The target is a PaaI family thioesterase from Actinomycetes, and the binder is a 72-residue minibinder.

Target sequence: MTNEPAHAFPLADFLEMVTGVTGPGVAMARLNAGPKHLNPHGTVHGAVLFAMADTAMGAATMNVLESKQLCASIDVQLRFCKPAFGGELVATTTVVQQGKRVIQLQGDIRDSGGSLIALASGSFAVIDRTREG

Starting binder sequence: MEEKKYSKEDLDWVLWLLKNRAQVILNMKKSGEDKEKIDYELDHVKYYAKKYGPQNPEITELLKELEEALKQ

Predicted starting complex, target first:
């Protein structure tokens, strides 16, 4: 398997997770949870939900940054509200405050019926590419 | 390389996402965002179109239309 696009990352491919910006500072991540997404007790693993929120927040953050900037997560926090057993899961994340050096986000993860699986919050650092160069 | 067969639900959601993302990109161009920022978002559309387009021609057509609109 070759990595042809500059922004491919293998974890998203393994999770079969699709992410993207859907509005200014708004991004979503979606996957269809199956056996490989489950913990040993048959519910969707918390790490899968974390990956969804973190990735969507990163996409939303990059959307509000300048072209020479990158981001890195400072923290991403989930509050697990309801177990998920499989099926479609969608994370929706939004930039709620844009500081010069830190971006604040919030979001949620919902199943196909609209039930709240988890609440999410996070903060991301703004990094200037030329300073790392 | 082996191609995974995607469900109708997966392909429909990818198409929906890419339509929304294409509109975000077009709005960025209209508002005067710099080319590098637009290209960053376009690269993600290209990645998904290459991955899913063989199983849904509407995805491939969406990318072609987007690229034409961005050249105007």
């Amino acid at each position: 398997m070759t990595n042809e696009p500059a922004h491919a990352f293998p974890l998203a491919d393994f999770l079969e997770m699709v992410t993207g910006v859907t509005g200014p500072g708004v991004a979503m991540a979606r996957l269809n949870a199956g056996p490989k997404h489950l913990n040993p007790h048959g519910t969707v693993h918390g790490a899968v939900l974390f990956a969804m929120a973190d990735t969507a927040m990163g996409a939303a953050t990059m959307n509000v940054l300048e072209s020479k900037q990158l981001c890195a997560s400072i923290d991403v926090q989930l509050r697990f509200c309801k177990p998920a057993f499989g099926g479609e899961l969608v994370a929706t994340t939004t930039v709620v405050q844009q500081g010069k050096r830190v971006i604040q986000l919030q979001g949620d993860i919902r199943d196909s019926g609209g039930s709240l699986i988890a609440l999410a919050s996070g903060s991301f650092a703004v990094i200037d590419r030329t300073r790392e160069g | 390389m082996e191609e995974k067969k995607y469900s109708k639900e997966d392909l429909d959601w990818v198409l929906w996402l890419l339509k929304n993302r294409a509109q975000v990109i077009l709005n960025m161009k209209k508002s005067g965002e710099d080319k590098e920022k637009i290209d960053y978002e376009l690269d993600h559309v290209k990645y998904y179109a290459k991955k899913y387009g063989p199983q849904n021609p509407e995805i491939t057509e969406l990318l072609k239309e987007l690229e034409e609109a961005l050249k105007q």

Every structure and every verdict on binding below is a computed prediction, with no experiment behind it.

## Step 1: L17Y

The first mutation, L17Y, replaces a leucine in the middle of the binder's helix 1 with tyrosine. It is predicted to destabilize the complex with the target severely, so the starting design remains the running best. There, L17 packs against the target's G20. Y17 has no placement the model is sure of, so its new contacts cannot be read. A likely reason is size: tyrosine is bulkier than leucine and also brings a polar hydroxyl to a spot that held a purely greasy side chain.

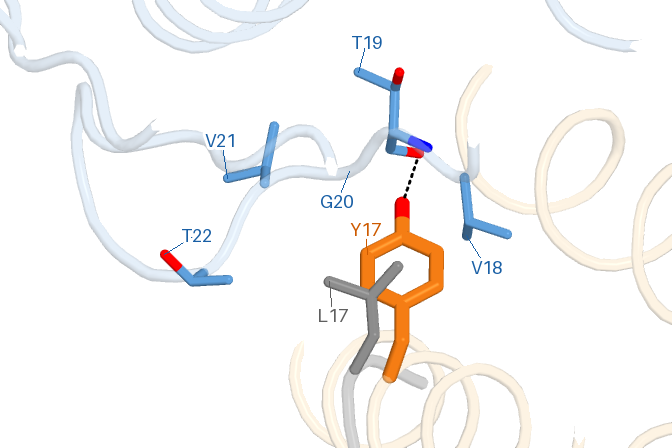
L17Y in close-up, with the old side chain gray, the new one orange and target residues V18, T19, G20, V21 and T22 blue. Only one of the repeated predictions is pictured each time, with dashes for its possible hydrogen bonds; a bond that most other predictions lack is treated as absent in the text.

## Step 2: D12E/Y48Q

Two mutations arrive together: D12E in helix 1 and Y48Q in helix 2. The D12E/Y48Q variant behaves, by prediction, as an improved binder and becomes the running best. Position 12 has no steady contact with the target before or after. At position 48, the tyrosine packs on the target's V18 and its side chain hydrogen-bonds to the backbone of T19; glutamine keeps the hydrogen bond but gives up the packing. Elsewhere, the binder's D34 no longer sits close to the target's E66, which may ease a repulsion between like charges. The pair is tested as one, so neither mutation can claim the gain.

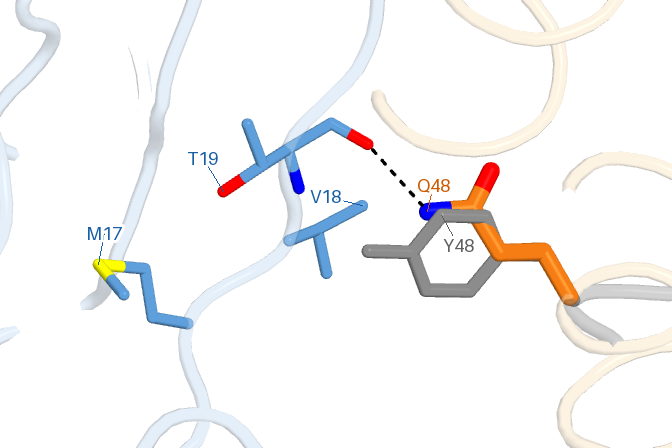
Y48Q beside target residues M17, V18 and T19.

## Step 3: Q48Y

Q48Y restores the tyrosine at position 48 while leaving E12 in place. Introducing it is predicted to lower binding to the target, and the running best keeps Q48. Y48 regains its packing on the target's V18 and still hydrogen-bonds to the backbone of T19, so the contact list looks richer, not poorer. The contacts therefore do not explain the loss. What the step does show is that, with E12 present, glutamine is preferred to tyrosine here.

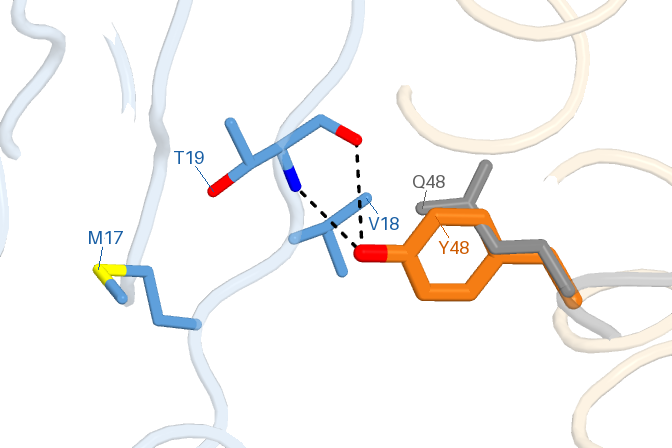
Q48Y beside target residues M17, V18 and T19.

## Step 4: K51R

K51R swaps one positively charged side chain for another near the end of helix 2. Of the two, the running best and the K51R variant, the better predicted binder is the running best, by a wide margin, and K51 stays. The lysine forms a salt bridge with the target's D13. No reliable position emerges for R51, so that bridge cannot be counted on. Since the charge is unchanged, charge alone cannot be the reason; arginine's larger head group may simply suit this place less well.

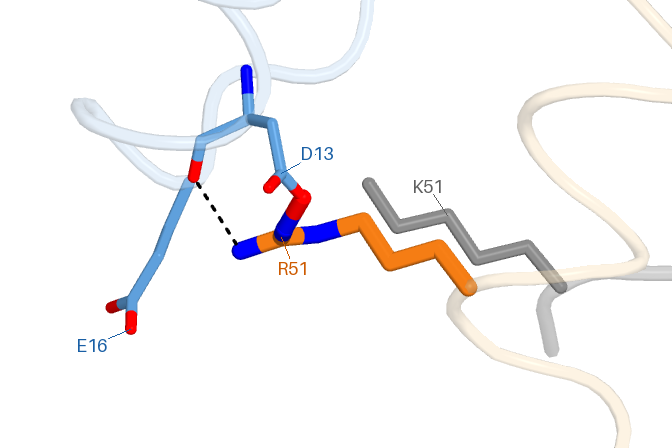
K51R beside target residues D13 and E16.

## Step 5: K37V/Y47M

Both mutations fall in helix 2: K37V near its start and Y47M further along. The status of K37V/Y47M is a predicted affinity much diminished versus the running best, which carries on unchanged. Before the change, the K37 side chain hydrogen-bonds to the backbone of the target's N63 and L65, while Y47 packs on A8. The model places neither replacement with confidence. Valine's side chain cannot form hydrogen bonds, and methionine lacks an aromatic ring, so either swap could plausibly hurt; tested together, they cannot be told apart.

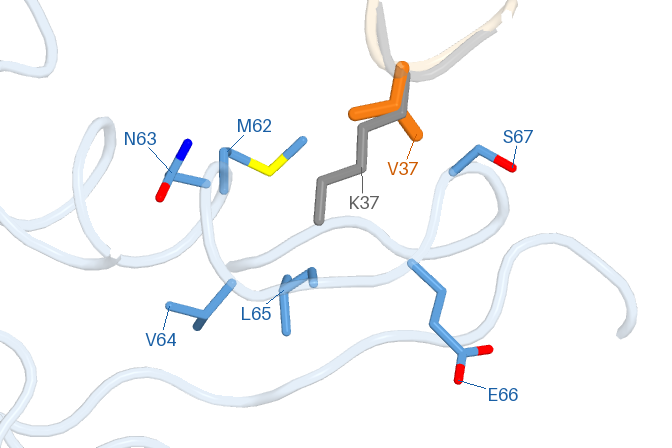
K37V, laid onto the earlier design's pose, beside target residues M62, N63, V64, L65, E66 and S67.

## Step 6: Q48K

Q48K puts a positive charge at position 48 in helix 2. Predicted binding with Q48K worsens, and Q48 is retained. K48 still hydrogen-bonds to the backbone of the target's T19, so the direct contact survives. The losses lie in helix 1: R21 gives up its own hydrogen bond to the T19 backbone and its packing on G20, and V24 no longer packs on T22. K48 and R21 are both positive and both reach for T19, so mutual repulsion is a possible cause.

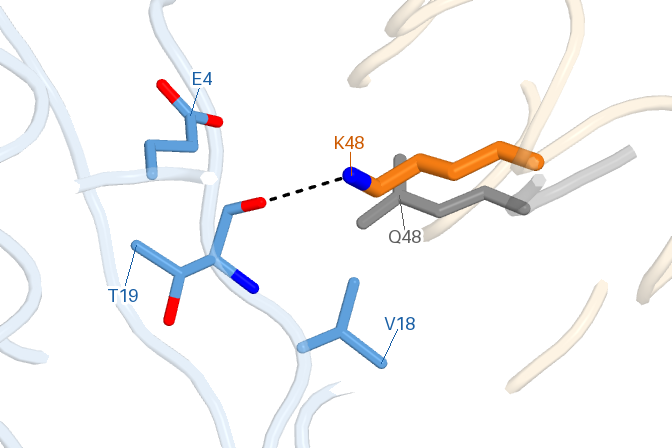
Q48K beside target residues E4, V18 and T19.

## Step 7: L17T

L17T returns to the middle of helix 1, this time with a smaller and more polar side chain. It is predicted to destabilize the complex with the target strongly, and the running best keeps L17. The leucine's packing on the target's G20 has no dependable replacement, because T17 is not placed with confidence. Threonine offers less greasy surface than leucine, which may be why it falls short.

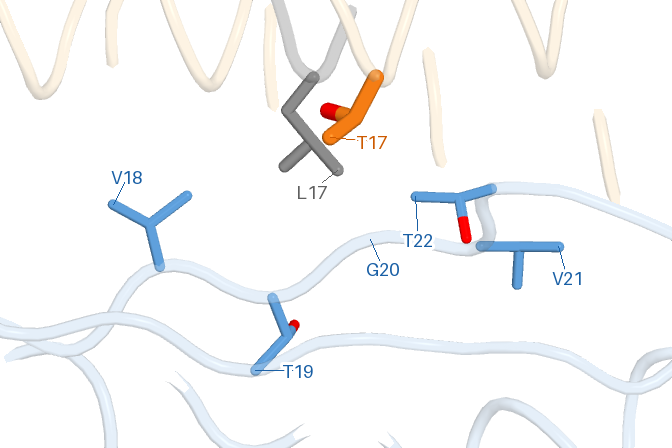
L17T beside target residues V18, T19, G20, V21 and T22.

## Step 8: Y47L

Y47L exchanges an aromatic side chain in helix 2 for an aliphatic one. The Y47L variant behaves as a badly compromised binder in the predictions, so Y47 stays in the running best. Y47 packs on the target's A8, whereas L47 has no trustworthy position. Leucine is still greasy, so greasiness alone seems not to be enough. The mutation removes both the ring and the hydroxyl, and this step cannot say which matters.

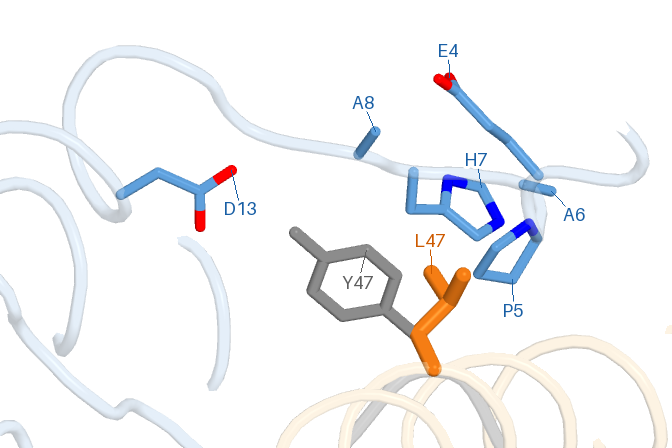
Y47L, laid onto the earlier design's pose, beside target residues E4, P5, A6, H7, A8 and D13.

## Step 9: L17I/N20H/D34E

Three mutations are combined here: L17I and N20H in helix 1, and D34E in the loop between the helices. Introducing them together is predicted to lower binding to the target greatly, and none is carried forward. Yet the direct contacts persist: I17 packs on the target's G20 as L17 does, H20 packs on T22 as N20 does, and E34 keeps the hydrogen bond to S67. The one recorded loss is the packing of the binder's W16 on T22. That seems too little to account for so large a drop, and the blame cannot be divided among the three.

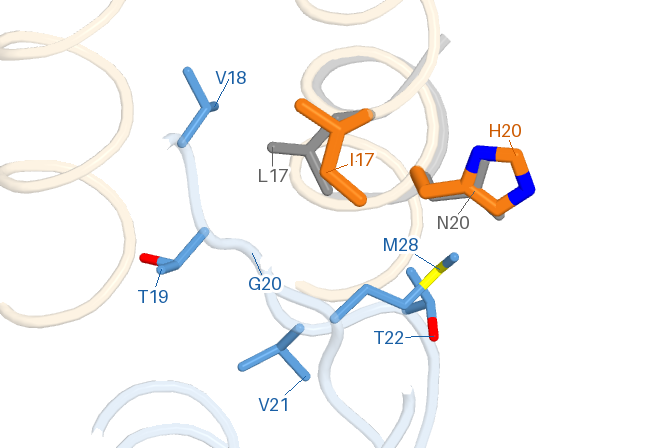
L17I and N20H beside target residues V18, T19, G20, V21, T22 and M28.

## Step 10: V14I/D43N

V14I enlarges a greasy side chain in helix 1, and D43N removes a negative charge in helix 2. Of the two, the running best and the V14I/D43N variant, the better predicted binder is clearly the running best, which remains in place. I14 packs on the target's V18 just as V14 does. D43 makes only a marginal contact with H7, and N43 has no steady one. Nearby, the binder's H44 shifts its packing from H7 to P5, and R21 loses its hydrogen bond to the T19 backbone. Losing that bond may contribute, but neither mutation is isolated.

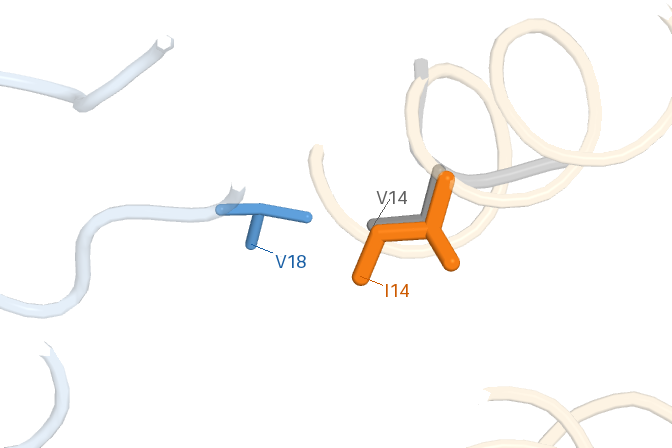
V14I beside target residue V18.

## Step 11: R21S

R21S replaces a long, charged side chain in helix 1 with a short, polar one. The status of R21S is a predicted affinity improved over the running best, and S21 is carried forward. R21 hydrogen-bonds to the backbone of the target's T19 and packs on G20 and V21. S21 hydrogen-bonds to the backbone of V21 instead. In addition, the binder's E41 now packs on V21, and its H44 hydrogen-bonds to the T19 backbone. The small serine may leave room for these neighbors.

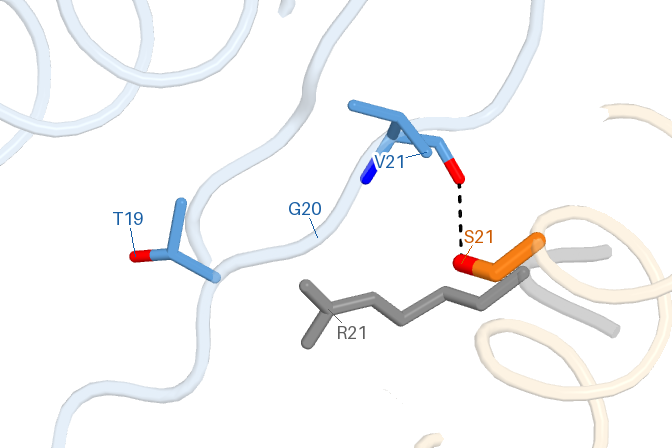
R21S beside target residues T19, G20 and V21.

## Step 12: Y47F

Y47F removes only the hydroxyl from the tyrosine in helix 2, keeping its ring. Predicted binding with Y47F holds at about the same level, so the running best keeps Y47. In the current model Y47 has no steady contact with the target, while F47 packs on P5 and A8. That added packing brings no clear gain. Set beside the poor result of Y47L, it suggests that the aromatic ring matters more here than the hydroxyl.

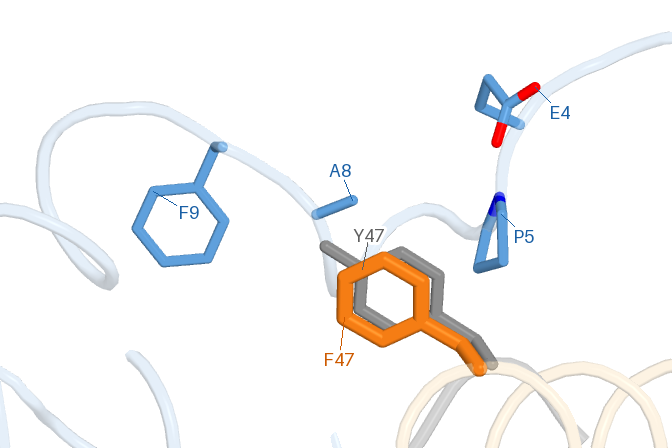
Y47F beside target residues E4, P5, A8 and F9.

## Step 13: L17Y/E41V/K51M

This step joins L17Y in helix 1 with E41V and K51M in helix 2. The combination is predicted to destabilize the complex with the target severely, and the running best is unchanged. It puts three sets of contacts at risk: L17's packing on the target's G20, E41's packing on V21 and hydrogen bond to N63, and K51's salt bridge with D13. None of the new side chains is placed reliably. Valine and methionine carry no charge, so they cannot stand in for the glutamate and lysine, though the separate costs remain unknown.

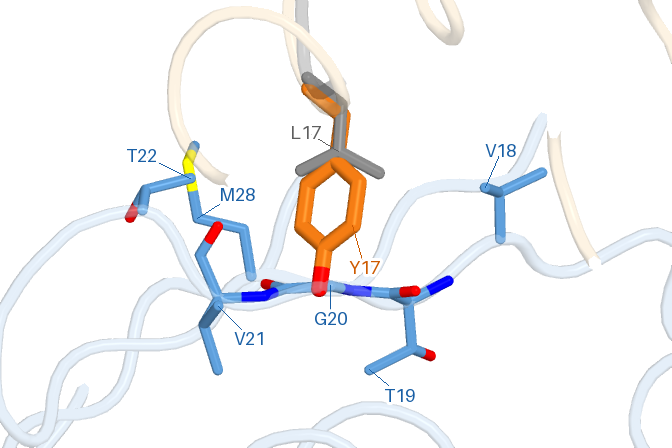
L17Y, laid onto the earlier design's pose, beside target residues V18, T19, G20, V21, T22 and M28.

## Step 14: N20Q/H44N/Q48Y

N20Q lies in helix 1, while H44N and Q48Y lie in helix 2. The triple variant behaves as an improved binder by prediction, and all three mutations enter the running best. Q20 packs on the target's T22, as N20 does. N44 keeps H44's hydrogen bond to the T19 backbone and adds packing on P5 and H7 plus a hydrogen bond to H7. Y48 packs on V18 and hydrogen-bonds to the T19 backbone. Tyrosine at 48 fared worse in step 3, but there it faced R21 rather than S21 and lacked the present partners, so its value may depend on context. The credit is shared.

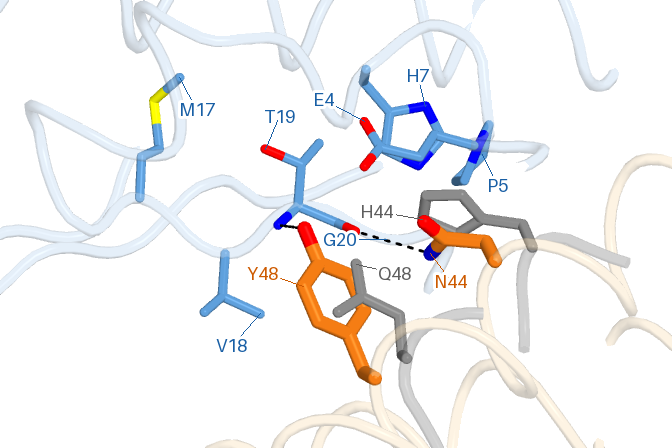
H44N and Q48Y beside target residues E4, P5, H7, M17, V18, T19 and G20.

## Step 15: E9D/K37W/N44L

E9D sits early in helix 1; K37W and N44L are in helix 2. Introducing all three is predicted to lower binding to the target sharply, and none is kept. D9 makes the same marginal contact with the target's R30 as E9. W37 hydrogen-bonds to the backbone of M62 and L65 and packs on M62, L65, E66 and S67, losing only K37's bond to the N63 backbone. L44 packs on H7 but loses N44's packing on P5 and its hydrogen bonds to H7 and the T19 backbone. Leucine's side chain cannot form such bonds, a plausible part of the cost, though the step does not isolate it.

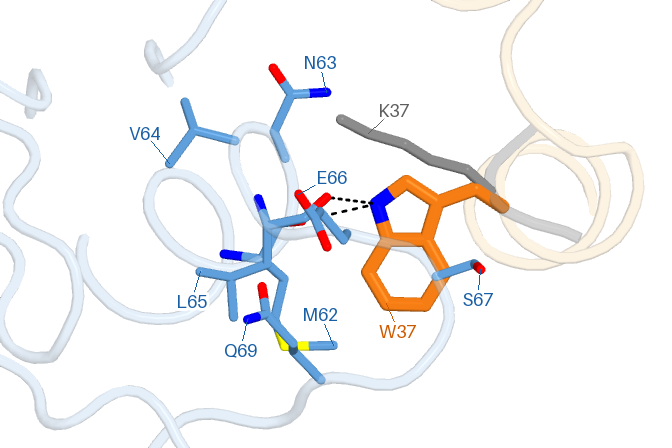
K37W beside target residues M62, N63, V64, L65, E66, S67 and Q69.

## Step 16: S21V/K37F

S21V in helix 1 and K37F in helix 2 each replace a polar side chain with a greasy one. Of the two, the running best and the S21V/K37F variant, the better predicted binder is the running best by far, and it stands. The binder's S21 hydrogen-bonds to the backbone of the target's V21 through both its side chain and its own backbone; its replacement packs on G20 instead. F37 packs on M62, N63 and S67 but loses K37's hydrogen bonds to the backbone of N63 and L65. Greasy contact may not repay the lost polar bonds, whichever mutation costs more.

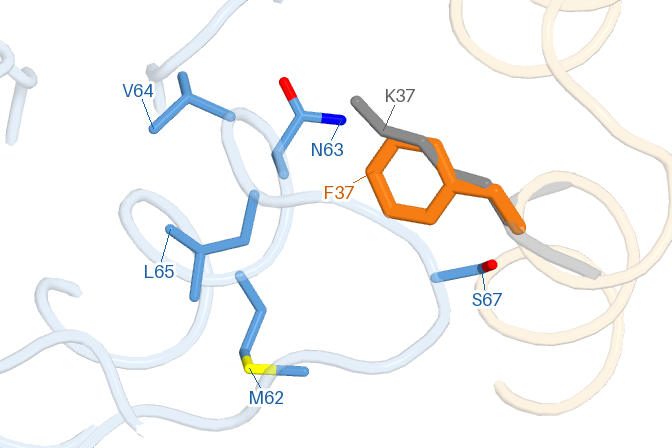
K37F beside target residues M62, N63, V64, L65 and S67.

## Step 17: D10F/V24Q

Both mutations are in helix 1: D10F near its start and V24Q near its end. The status of D10F/V24Q is a predicted affinity diminished versus the running best, so D10 and V24 remain. D10 forms a salt bridge with the target's R30; F10 packs on R30 and V18 instead. Q24 keeps V24's packing on V21 and G23 and gains P24, but loses T22, which the binder's W16 also stops touching. The lost charge pairing is one possible reason, not a proven one.

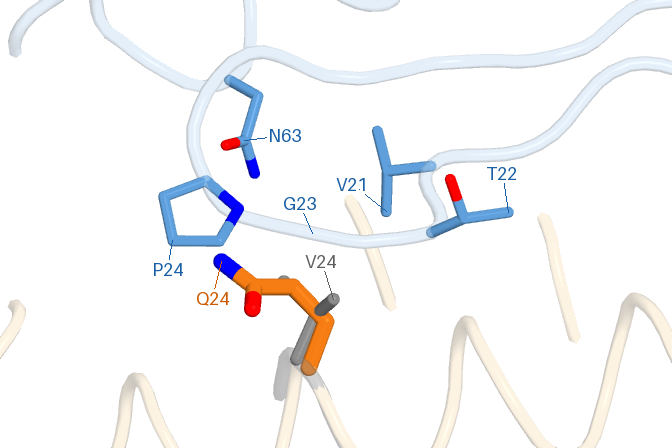
V24Q beside target residues V21, T22, G23, P24 and N63.

## What this target wants from a binder

The overall best is the variant from step 14, predicted to be far better than the starting design. It differs from the start by D12E, N20Q, R21S and H44N, with tyrosine back at position 48.

Final binder sequence: MEEKKYSKEDLEWVLWLLKQSAQVILNMKKSGEDKEKIDYELDNVKYYAKKYGPQNPEITELLKELEEALKQ

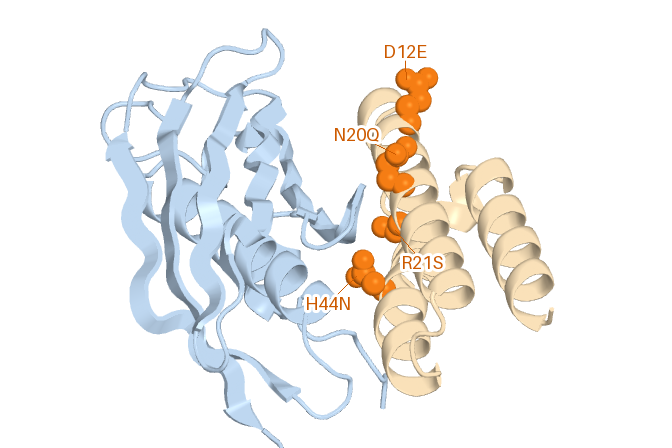
The whole final complex, with the target pale blue, the binder pale orange and the side chains that differ from the start shown as orange spheres.

The predictions favor a greasy face on helix 1, where W13, V14, W16, L17 and V24 pack along the target's strands. Position 17 is the strictest: tyrosine and threonine both fail alone, and isoleucine fails in company, so leucine is the safe choice beside G20. At 21, a small polar serine beats arginine, and valine does poorly alongside another mutation.

On helix 2, position 47 favors an aromatic side chain, tyrosine or phenylalanine, over leucine. K51 pairs with the target's D13, and even arginine is a poor substitute. K37 is best left as a lysine that can reach the backbone of N63 and L65, though each of its replacements was tested with other changes. Asparagine at 44 suits the polar surroundings of H7 and T19, with the same caution. Position 48 depends on its neighbors: glutamine or tyrosine can serve, while lysine did worse in the one setting tried.

At the edges, keeping D10 opposite the target's R30 looks prudent. What to avoid, above all, is trading a well-placed polar or charged contact for greasy bulk, or assuming that more contacts must mean a better predicted binder.